# Designing a nanobody against the FMN-binding protein MioC

The most distinctive residue at this site on MioC, an FMN-binding protein from Vibrionaceae, is a tyrosine on a helix. Its ring offers a flat, mostly nonpolar face and its hydroxyl can form hydrogen bonds. Nearby are a pair of glycines, several acidic side chains and a loop containing leucine and proline.

Target sequence: MKELTLITGSTLGGAEYVGDHLAELLEQEGYNVNVINEGELGDVTNATHLLLVTSTHGAGDYPDNLAPMMAALKASKPDLTSLKYAIIAIGDSSYDTFCGAGKAASVLFKSLGARESAPMLEIDILDQPLPEEPAEVWLSQHKLAICE

Starting nanobody: QVQLQESGGGLVQPGGSLRLSCAASGFTFSSSFMYWVRQAPEKGLEWVSTITPRNGKTYYKDSVKGRFTVSRDNAKNTLYLQMNSLKPEDAAQYYCAKADGRIFSENSLSSELDYRGQGTQVTVSS

The predicted pose of the binder on its target:
Amino acid sequence: MKELTLITGSTLGGAEYVGDHLAELLEQEGYNVNVINEGELGDVTNATHLLLVTSTHGAGDYPDNLAPMMAALKASKPDLTSLKYAIIAIGDSSYDTFCGAGKAASVLFKSLGARESAPMLEIDILDQPLPEEPAEVWLSQHKLAICE
Amino acid sequence: QVQLQESGGGLVQPGGSLRLSCAASGFTFSSSFMYWVRQAPEKGLEWVSTITPRNGKTYYKDSVKGRFTVSRDNAKNTLYLQMNSLKPEDAAQYYCAKADGRIFSENSLSSELDYRGQGTQVTVSS
């Protein structure tokens, strides 16, 4: 059974909704998806395949429910060489810090040895107000790389 | 034209309960993401909960999880918020809202909510 850890970062439910939507689709195809809305250090260090779906808080910061996990990763610097990850970043291009949380997370994961399994998806809500739609298309294009 | 009208607020003691209602018209309620937001005096607008249109999934700000329940009745075009175990920090003007897009950041909340009602006041005092 292929297992995916799906972590969301959102304070308003948007990234959680996208994550839940993708998890339902993957589970219908037989994948085991562990959806986590308040991630902790162990959720990353015990994972082999990670999908992070995150919005950006404030001036490019991590959302409140994601920030503690990212801080713990930065402080403890675990060895993530066995981790494959992909990121869906949801943002608003009218702000200078468009998708900043997703970009910062990718930099940190790579610095700890993790491998990016698919190119980051950047969703601009000004252009795509229904973010689950581009997320579905991107997932269908990269599913094997992300989940297997 | 979009109209939202909140009701059900009032004065309650700590630990008490209130049920807010929001009557909606002027748009296809059953296909809309609906929100509860609140504003305390001299503070910004704060997101409380979201309910999705079709499968009715609900999402809550951490400080209200387990105490508040959002629901909708698509046949009556009505959104509800059941508030239990109320605390003084819950005192605020409560609004139901919709937006043309989805809300992704608390800092952009007011710019992403195009339509909200006049609000209903919730007061919690000992």

All structures and effects on binding here are computed by a model that predicts and assesses the interface, not measured. Each mutant is compared with the baseline, meaning the best design so far. Numbering runs sequentially along each chain and follows no antibody scheme.

## 1. F33I+E106T

Predicted affinity decreases. The binder trades an aromatic ring in CDR1 for a branched aliphatic side chain, and a negative charge in CDR3 for a small polar group. Neither the starting nanobody nor this mutant can be placed reliably on MioC, so there are no trustworthy contacts to explain the drop.

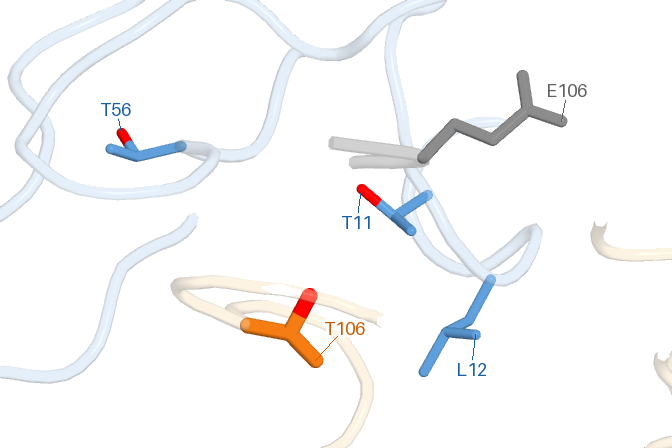
E106T near target Thr11, Leu12 and Thr56, with the old binder laid onto the new pose, the old side chain gray, the new one orange and target residues blue. The close-ups each come from a single predicted structure, whose polar contacts are dashed; only those that persist from model to model count as bonds in the text.

## 2. T50Y+R102V

This pair is expected to hurt. A large aromatic replaces the binder's Thr50 in CDR2, while the long, positively charged Arg102 in CDR3 becomes a short hydrophobe. The binding mode is uncertain before and after, and either change could be responsible.

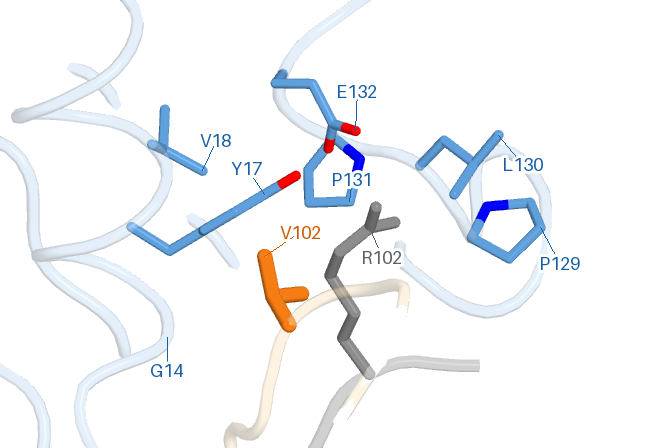
R102V, shown with target residues including Gly14, Tyr17, Val18 and Pro131.

## 3. S105T

Predicted affinity is essentially unchanged. Threonine keeps the hydroxyl of the binder's Ser105 and adds only a methyl group to CDR3. The model still finds no convincing arrangement for the complex, and the change is not kept.

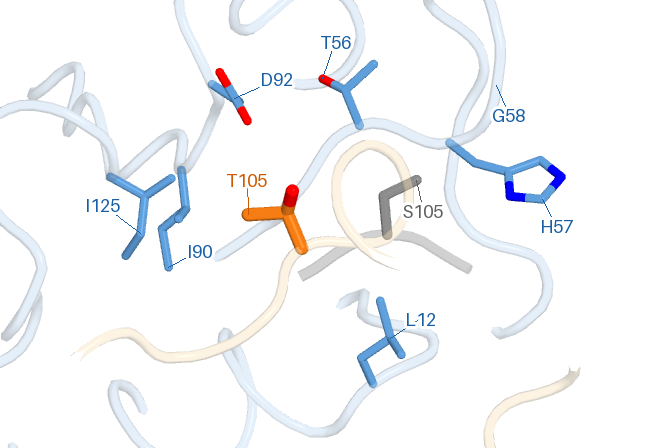
S105T, with target Leu12, Thr56, Asp92 and Ile125 among the residues drawn.

## 4. E106Y+S108M

The result is a poorer predicted binder. Both changes make the binder's CDR3 bulkier and more hydrophobic. Extra nonpolar surface generally pays only when it meets a matching patch, and with no dependable placement for either version, nothing shows that it does here.

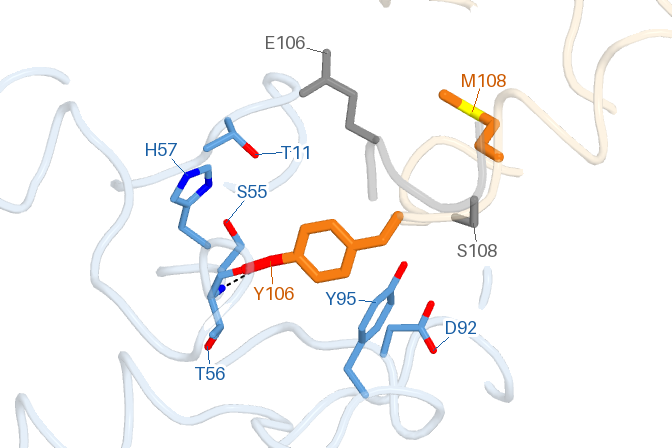
E106Y+S108M near target Thr56, His57, Asp92 and Tyr95, with the old binder laid onto the new pose.

## 5. E112L

This change makes no appreciable difference to predicted binding. Leucine removes a negative charge late in the binder's CDR3, but the nanobody's position on MioC remains unresolved. The starting sequence is still the baseline.

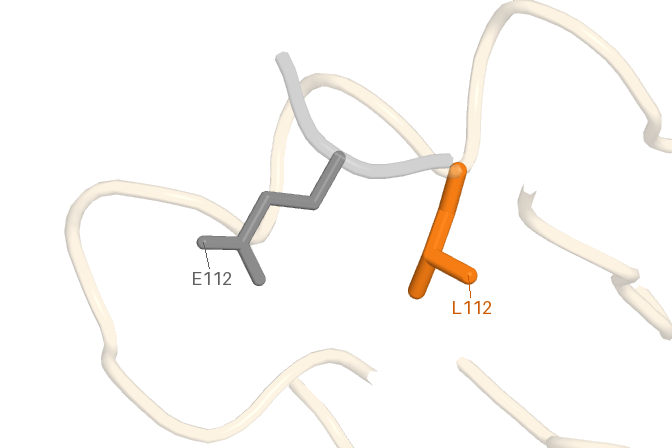
E112L, with no target residue close enough to be drawn.

## 6. S105L

Leucine here is expected to hurt. Unlike the roughly neutral threonine at this CDR3 position, it removes the hydroxyl and adds considerable bulk. Either difference might matter, but the modelled complex is too uncertain to say which.

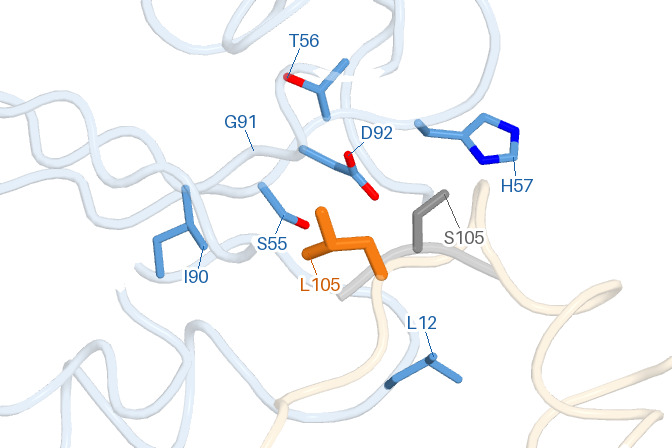
S105L, shown with target residues including Leu12, Thr56, Ile90 and Asp92.

## 7. R102F+N107P

Predicted affinity increases, and the nanobody now has a well-defined place on MioC. In CDR3, the binder's new Phe102 lies against target Gly13, Gly14 and Tyr17, where a loop runs into the helix. Glycines leave the backbone exposed, so a flat ring plausibly fits there better than a flexible, charged arginine. Valine, tried here in mutant 2 alongside another change, also lacks such a ring.

The binder's Pro107 makes no consistent contact with the target, though it could stiffen CDR3 in a useful shape. The credit therefore belongs to the pair, and both changes enter the baseline.

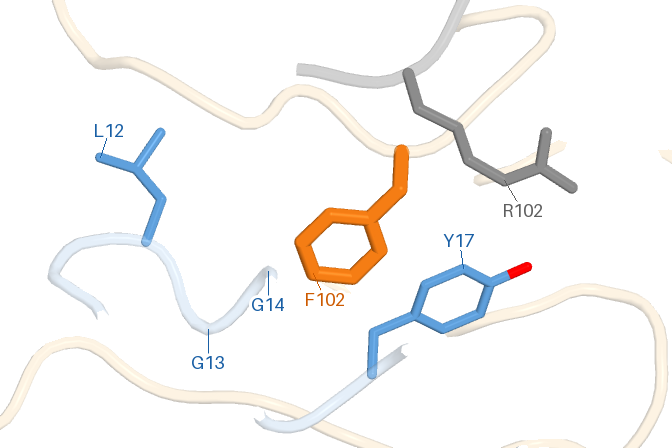
R102F beside target Leu12, Gly13, Gly14 and Tyr17, with the old binder laid onto the new pose.

## 8. G101H

This mutant is a far better predicted binder. The binder's Gly101 has no lasting contact with MioC, whereas histidine reaches from CDR3 to rest against Leu130 in a target loop. Elsewhere, the binder's framework Asp62 now touches target Asn65 and forms a hydrogen bond to it.

A reasonable reading is that the imidazole ring covers some of the leucine's nonpolar surface, while losing a flexible glycine steadies CDR3 and helps seat the whole domain. G101H is carried forward.

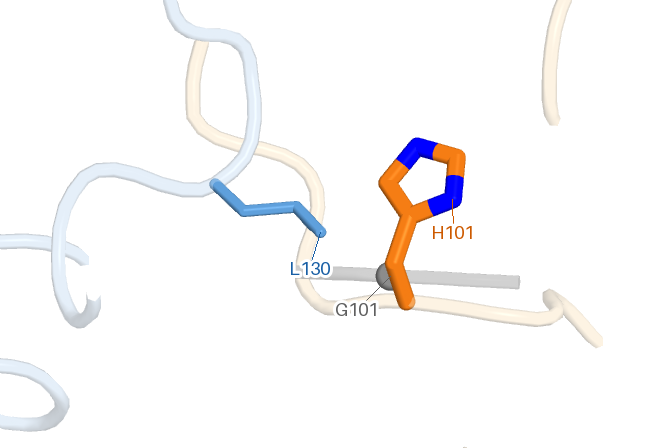
G101H next to target Leu130.

## 9. H101V+F102Q

Predicted affinity decreases sharply. In the baseline, the binder's His101 meets target Leu130, and its Phe102 covers target Gly13, Gly14 and Tyr17. With a short branched side chain and a polar amide in their places, the model can no longer position the nanobody with confidence. Losing both rings probably removes much of the fit, although their separate shares are unknown.

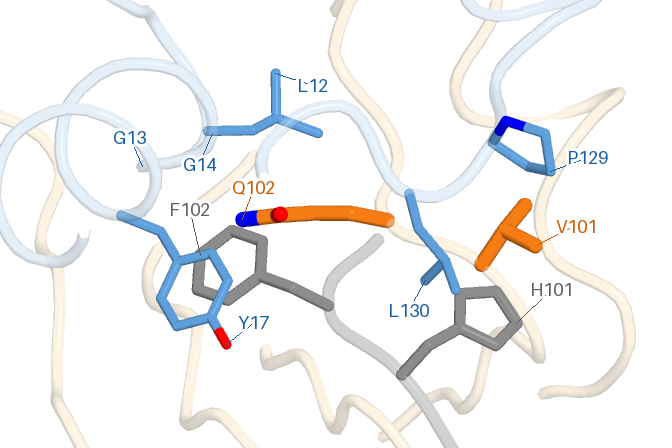
H101V+F102Q, shown with target residues including Gly13, Gly14, Tyr17 and Leu130.

## 10. S32A

The prediction stays about level. Neither serine nor alanine at this CDR1 position keeps up a contact with MioC, so the hydroxyl appears dispensable. The baseline retains Ser32.

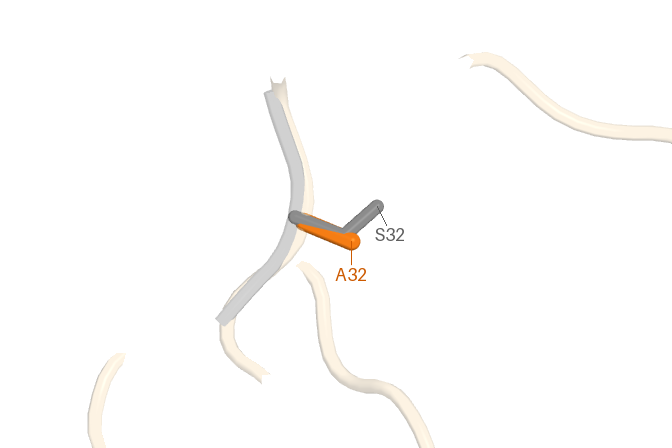
S32A, with no target residue near enough to appear.

## 11. F33Y+S105W

Together these are expected to hurt. The binder's Tyr33 preserves the contact that Phe33 makes with target Tyr17 and adds a hydrogen bond to it. In CDR3, Ser105 only grazes target Leu12 and Ile125, while tryptophan presses against target Asp92, Tyr95 and Ile125.

The contacts look richer, so they do not explain the loss. Burying a hydroxyl or crowding a carboxylate could carry a cost, but neither change is tested alone.

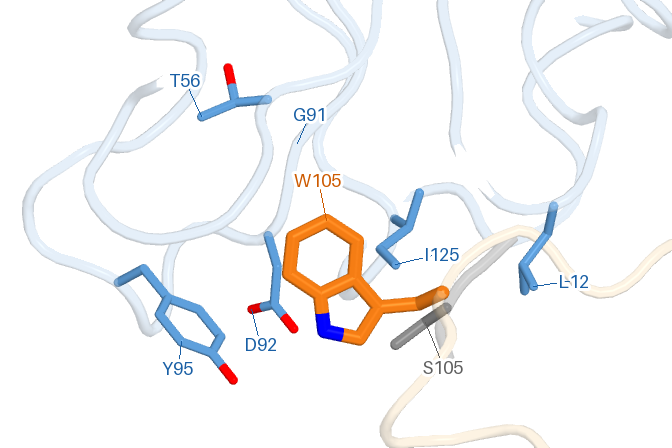
S105W, with target Leu12, Asp92, Tyr95 and Ile125 among the residues drawn.

## 12. F33L

This single change gives a much poorer predicted binder. The binder's Phe33 in CDR1 sits against target Tyr17, and leucine fails to hold that contact. The binder also loses the contact between its Thr52 and target Tyr17, along with the hydrogen bond from its Asp62 to target Asn65.

Leucine is hydrophobic too, so the likely requirement is the reach and flat shape of a ring. The losses elsewhere suggest that this ring helps orient the nanobody.

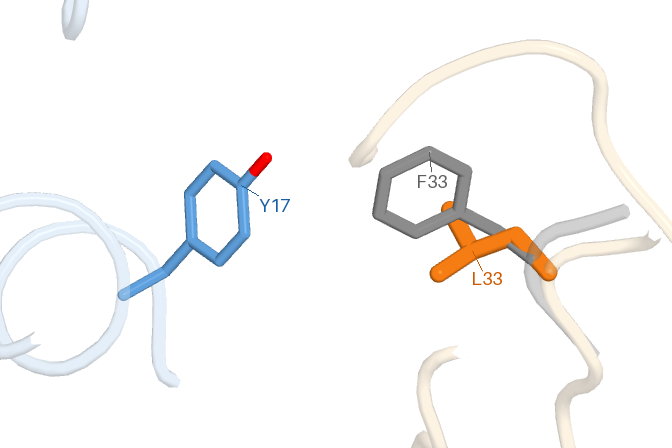
F33L beside target Tyr17.

## 13. T52I+E112L

The combination is expected to help. In CDR2, the binder's Ile52 contacts target Tyr17 just as threonine does, but offers the ring a larger, wholly nonpolar side chain. Binder position 112 has no regular partner on MioC either way.

Other contacts shift too. The binder's framework Trp47 gains contact with target Gly13, and its Arg54 and Lys57 form salt bridges with target Glu24 and Asp20, respectively. Its Glu106 loses contact with target Leu12.

It is tempting to credit T52I, since E112L alone is neutral in mutant 5, but that test uses a different background with no settled binding mode. Both changes join the baseline.

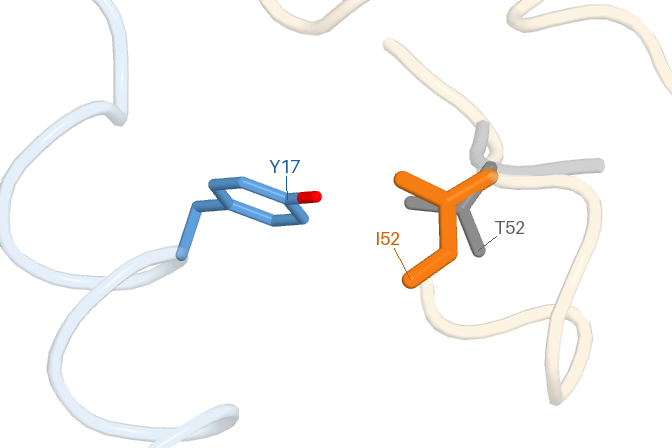
T52I beside target Tyr17.

## 14. F33L+Y59W

Predicted affinity decreases steeply, and the complex loses its defined arrangement. In the baseline, the binder's Phe33 touches target Tyr17, while its Tyr59 in CDR2 lies along target Glu16, Tyr17 and Asp20 and hydrogen bonds to that aspartate. Tryptophan is bulkier and lacks the hydroxyl, which could spoil this fit. However, F33L is already very damaging on its own, so this mutant says little about Y59W.

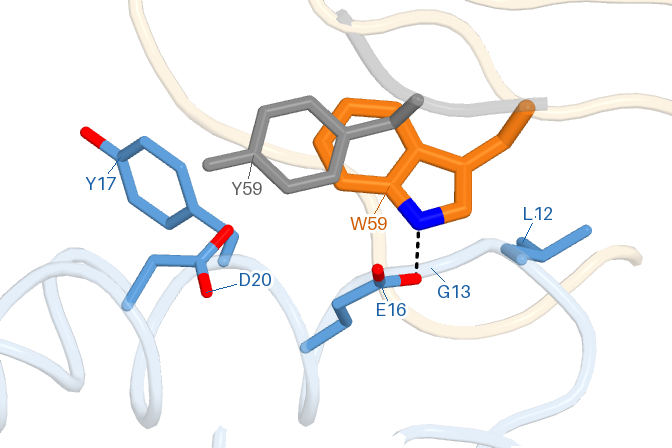
Y59W, shown with target residues including Glu16, Tyr17 and Asp20.

## 15. F102I+F104V

This mutant is a poorer predicted binder. The binder's Phe102 covers target Gly13, Gly14 and Tyr17, whereas isoleucine leaves the glycines and touches Tyr17 and Pro131. The binder's Phe104 nestles among target Gly14, Tyr17, Val18 and Pro131, while valine keeps only Gly14 and picks up Ile90 and Ile125.

CDR3 gains a hydrogen bond from Ser105 to target Asp92 and a contact from Pro107 to target Tyr95. The framework, however, loses the hydrogen bond from Asp62 to target Asn65 and the salt bridge from its own Lys65 to target Glu16. The smaller side chains seem to let the loop settle differently, with new contacts that fail to repay the losses.

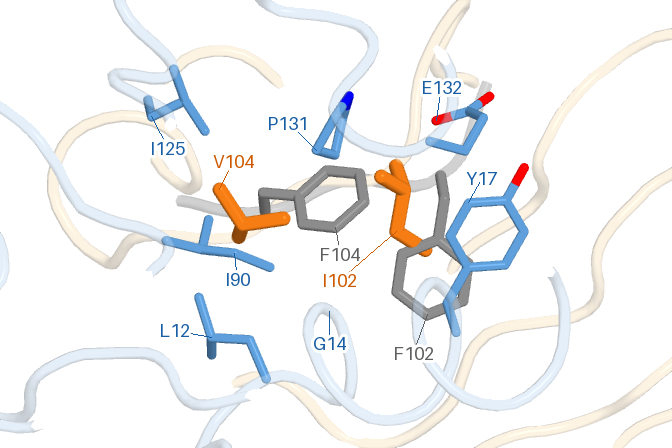
F102I+F104V, shown with target residues including Gly14, Tyr17, Ile90, Ile125 and Pro131.

## 16. I103W+S105L

These changes are expected to hurt badly. At binder position 103, tryptophan merely brushes target Leu12, as isoleucine does. Leucine at 105 replaces serine's glancing contacts with target Leu12 and Ile125 by closer ones with Asp92 and Ile125. Meanwhile, the binder's Asp62 loses both its packing and its hydrogen bond with target Asn65.

Extra bulk in CDR3 may tilt the framework away, though neither change can be singled out in this background. The baseline stays as it is.

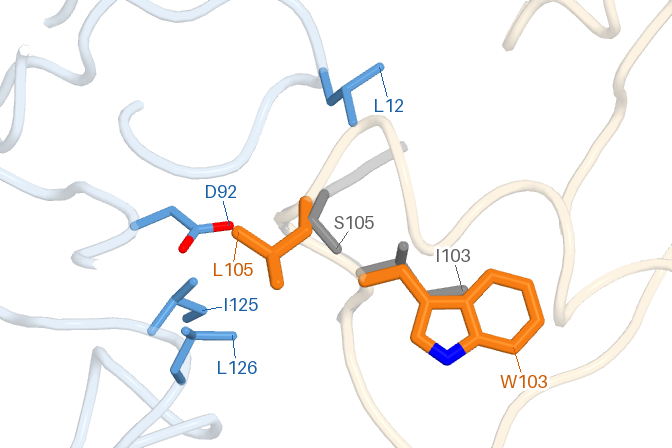
I103W+S105L near target Leu12, Asp92, Ile125 and Leu126.

## The best design and what MioC wants from a binder

The best design is mutant 13, which carries T52I+G101H+R102F+N107P+E112L. It is a far better predicted binder than the starting nanobody, with a confidently modelled interface.

Final sequence: QVQLQESGGGLVQPGGSLRLSCAASGFTFSSSFMYWVRQAPEKGLEWVSTIIPRNGKTYYKDSVKGRFTVSRDNAKNTLYLQMNSLKPEDAAQYYCAKADHFIFSEPSLSSLLDYRGQGTQVTVSS

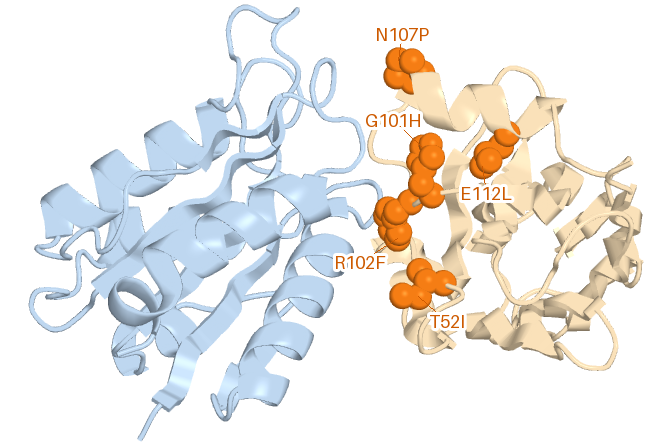
The whole final complex, with the target pale blue, the binder pale orange and side chains that differ from the start as orange spheres.

Above all, the predictions favor surrounding target Tyr17 with aromatic and nonpolar side chains from all three CDRs: Phe33, Ile52, Tyr59, Phe102 and Phe104. The case for a ring is clearest at binder position 33, while the evidence at the others comes from paired changes. Beside this core, the binder's His101 on target Leu130 is strongly preferred to glycine, and its framework Trp47 covers target Thr11, Leu12 and Gly13.

Around the edge, the favored design answers the acidic helix with positive charges, pairing binder Arg54, Lys57 and Lys65 with target Glu24, Asp20 and Glu16, respectively. The binder's Tyr59 adds a hydrogen bond to target Asp20. Its Asp62 bonds to target Asn65 despite the like charge of target Glu38 nearby, and several poorer mutants lose that bond.

The predictions argue against replacing the core rings with aliphatic or polar side chains. They also favor keeping binder position 105 small, since every mutant with leucine or tryptophan there fares worse, even when it adds contacts toward target Asp92 and Ile125.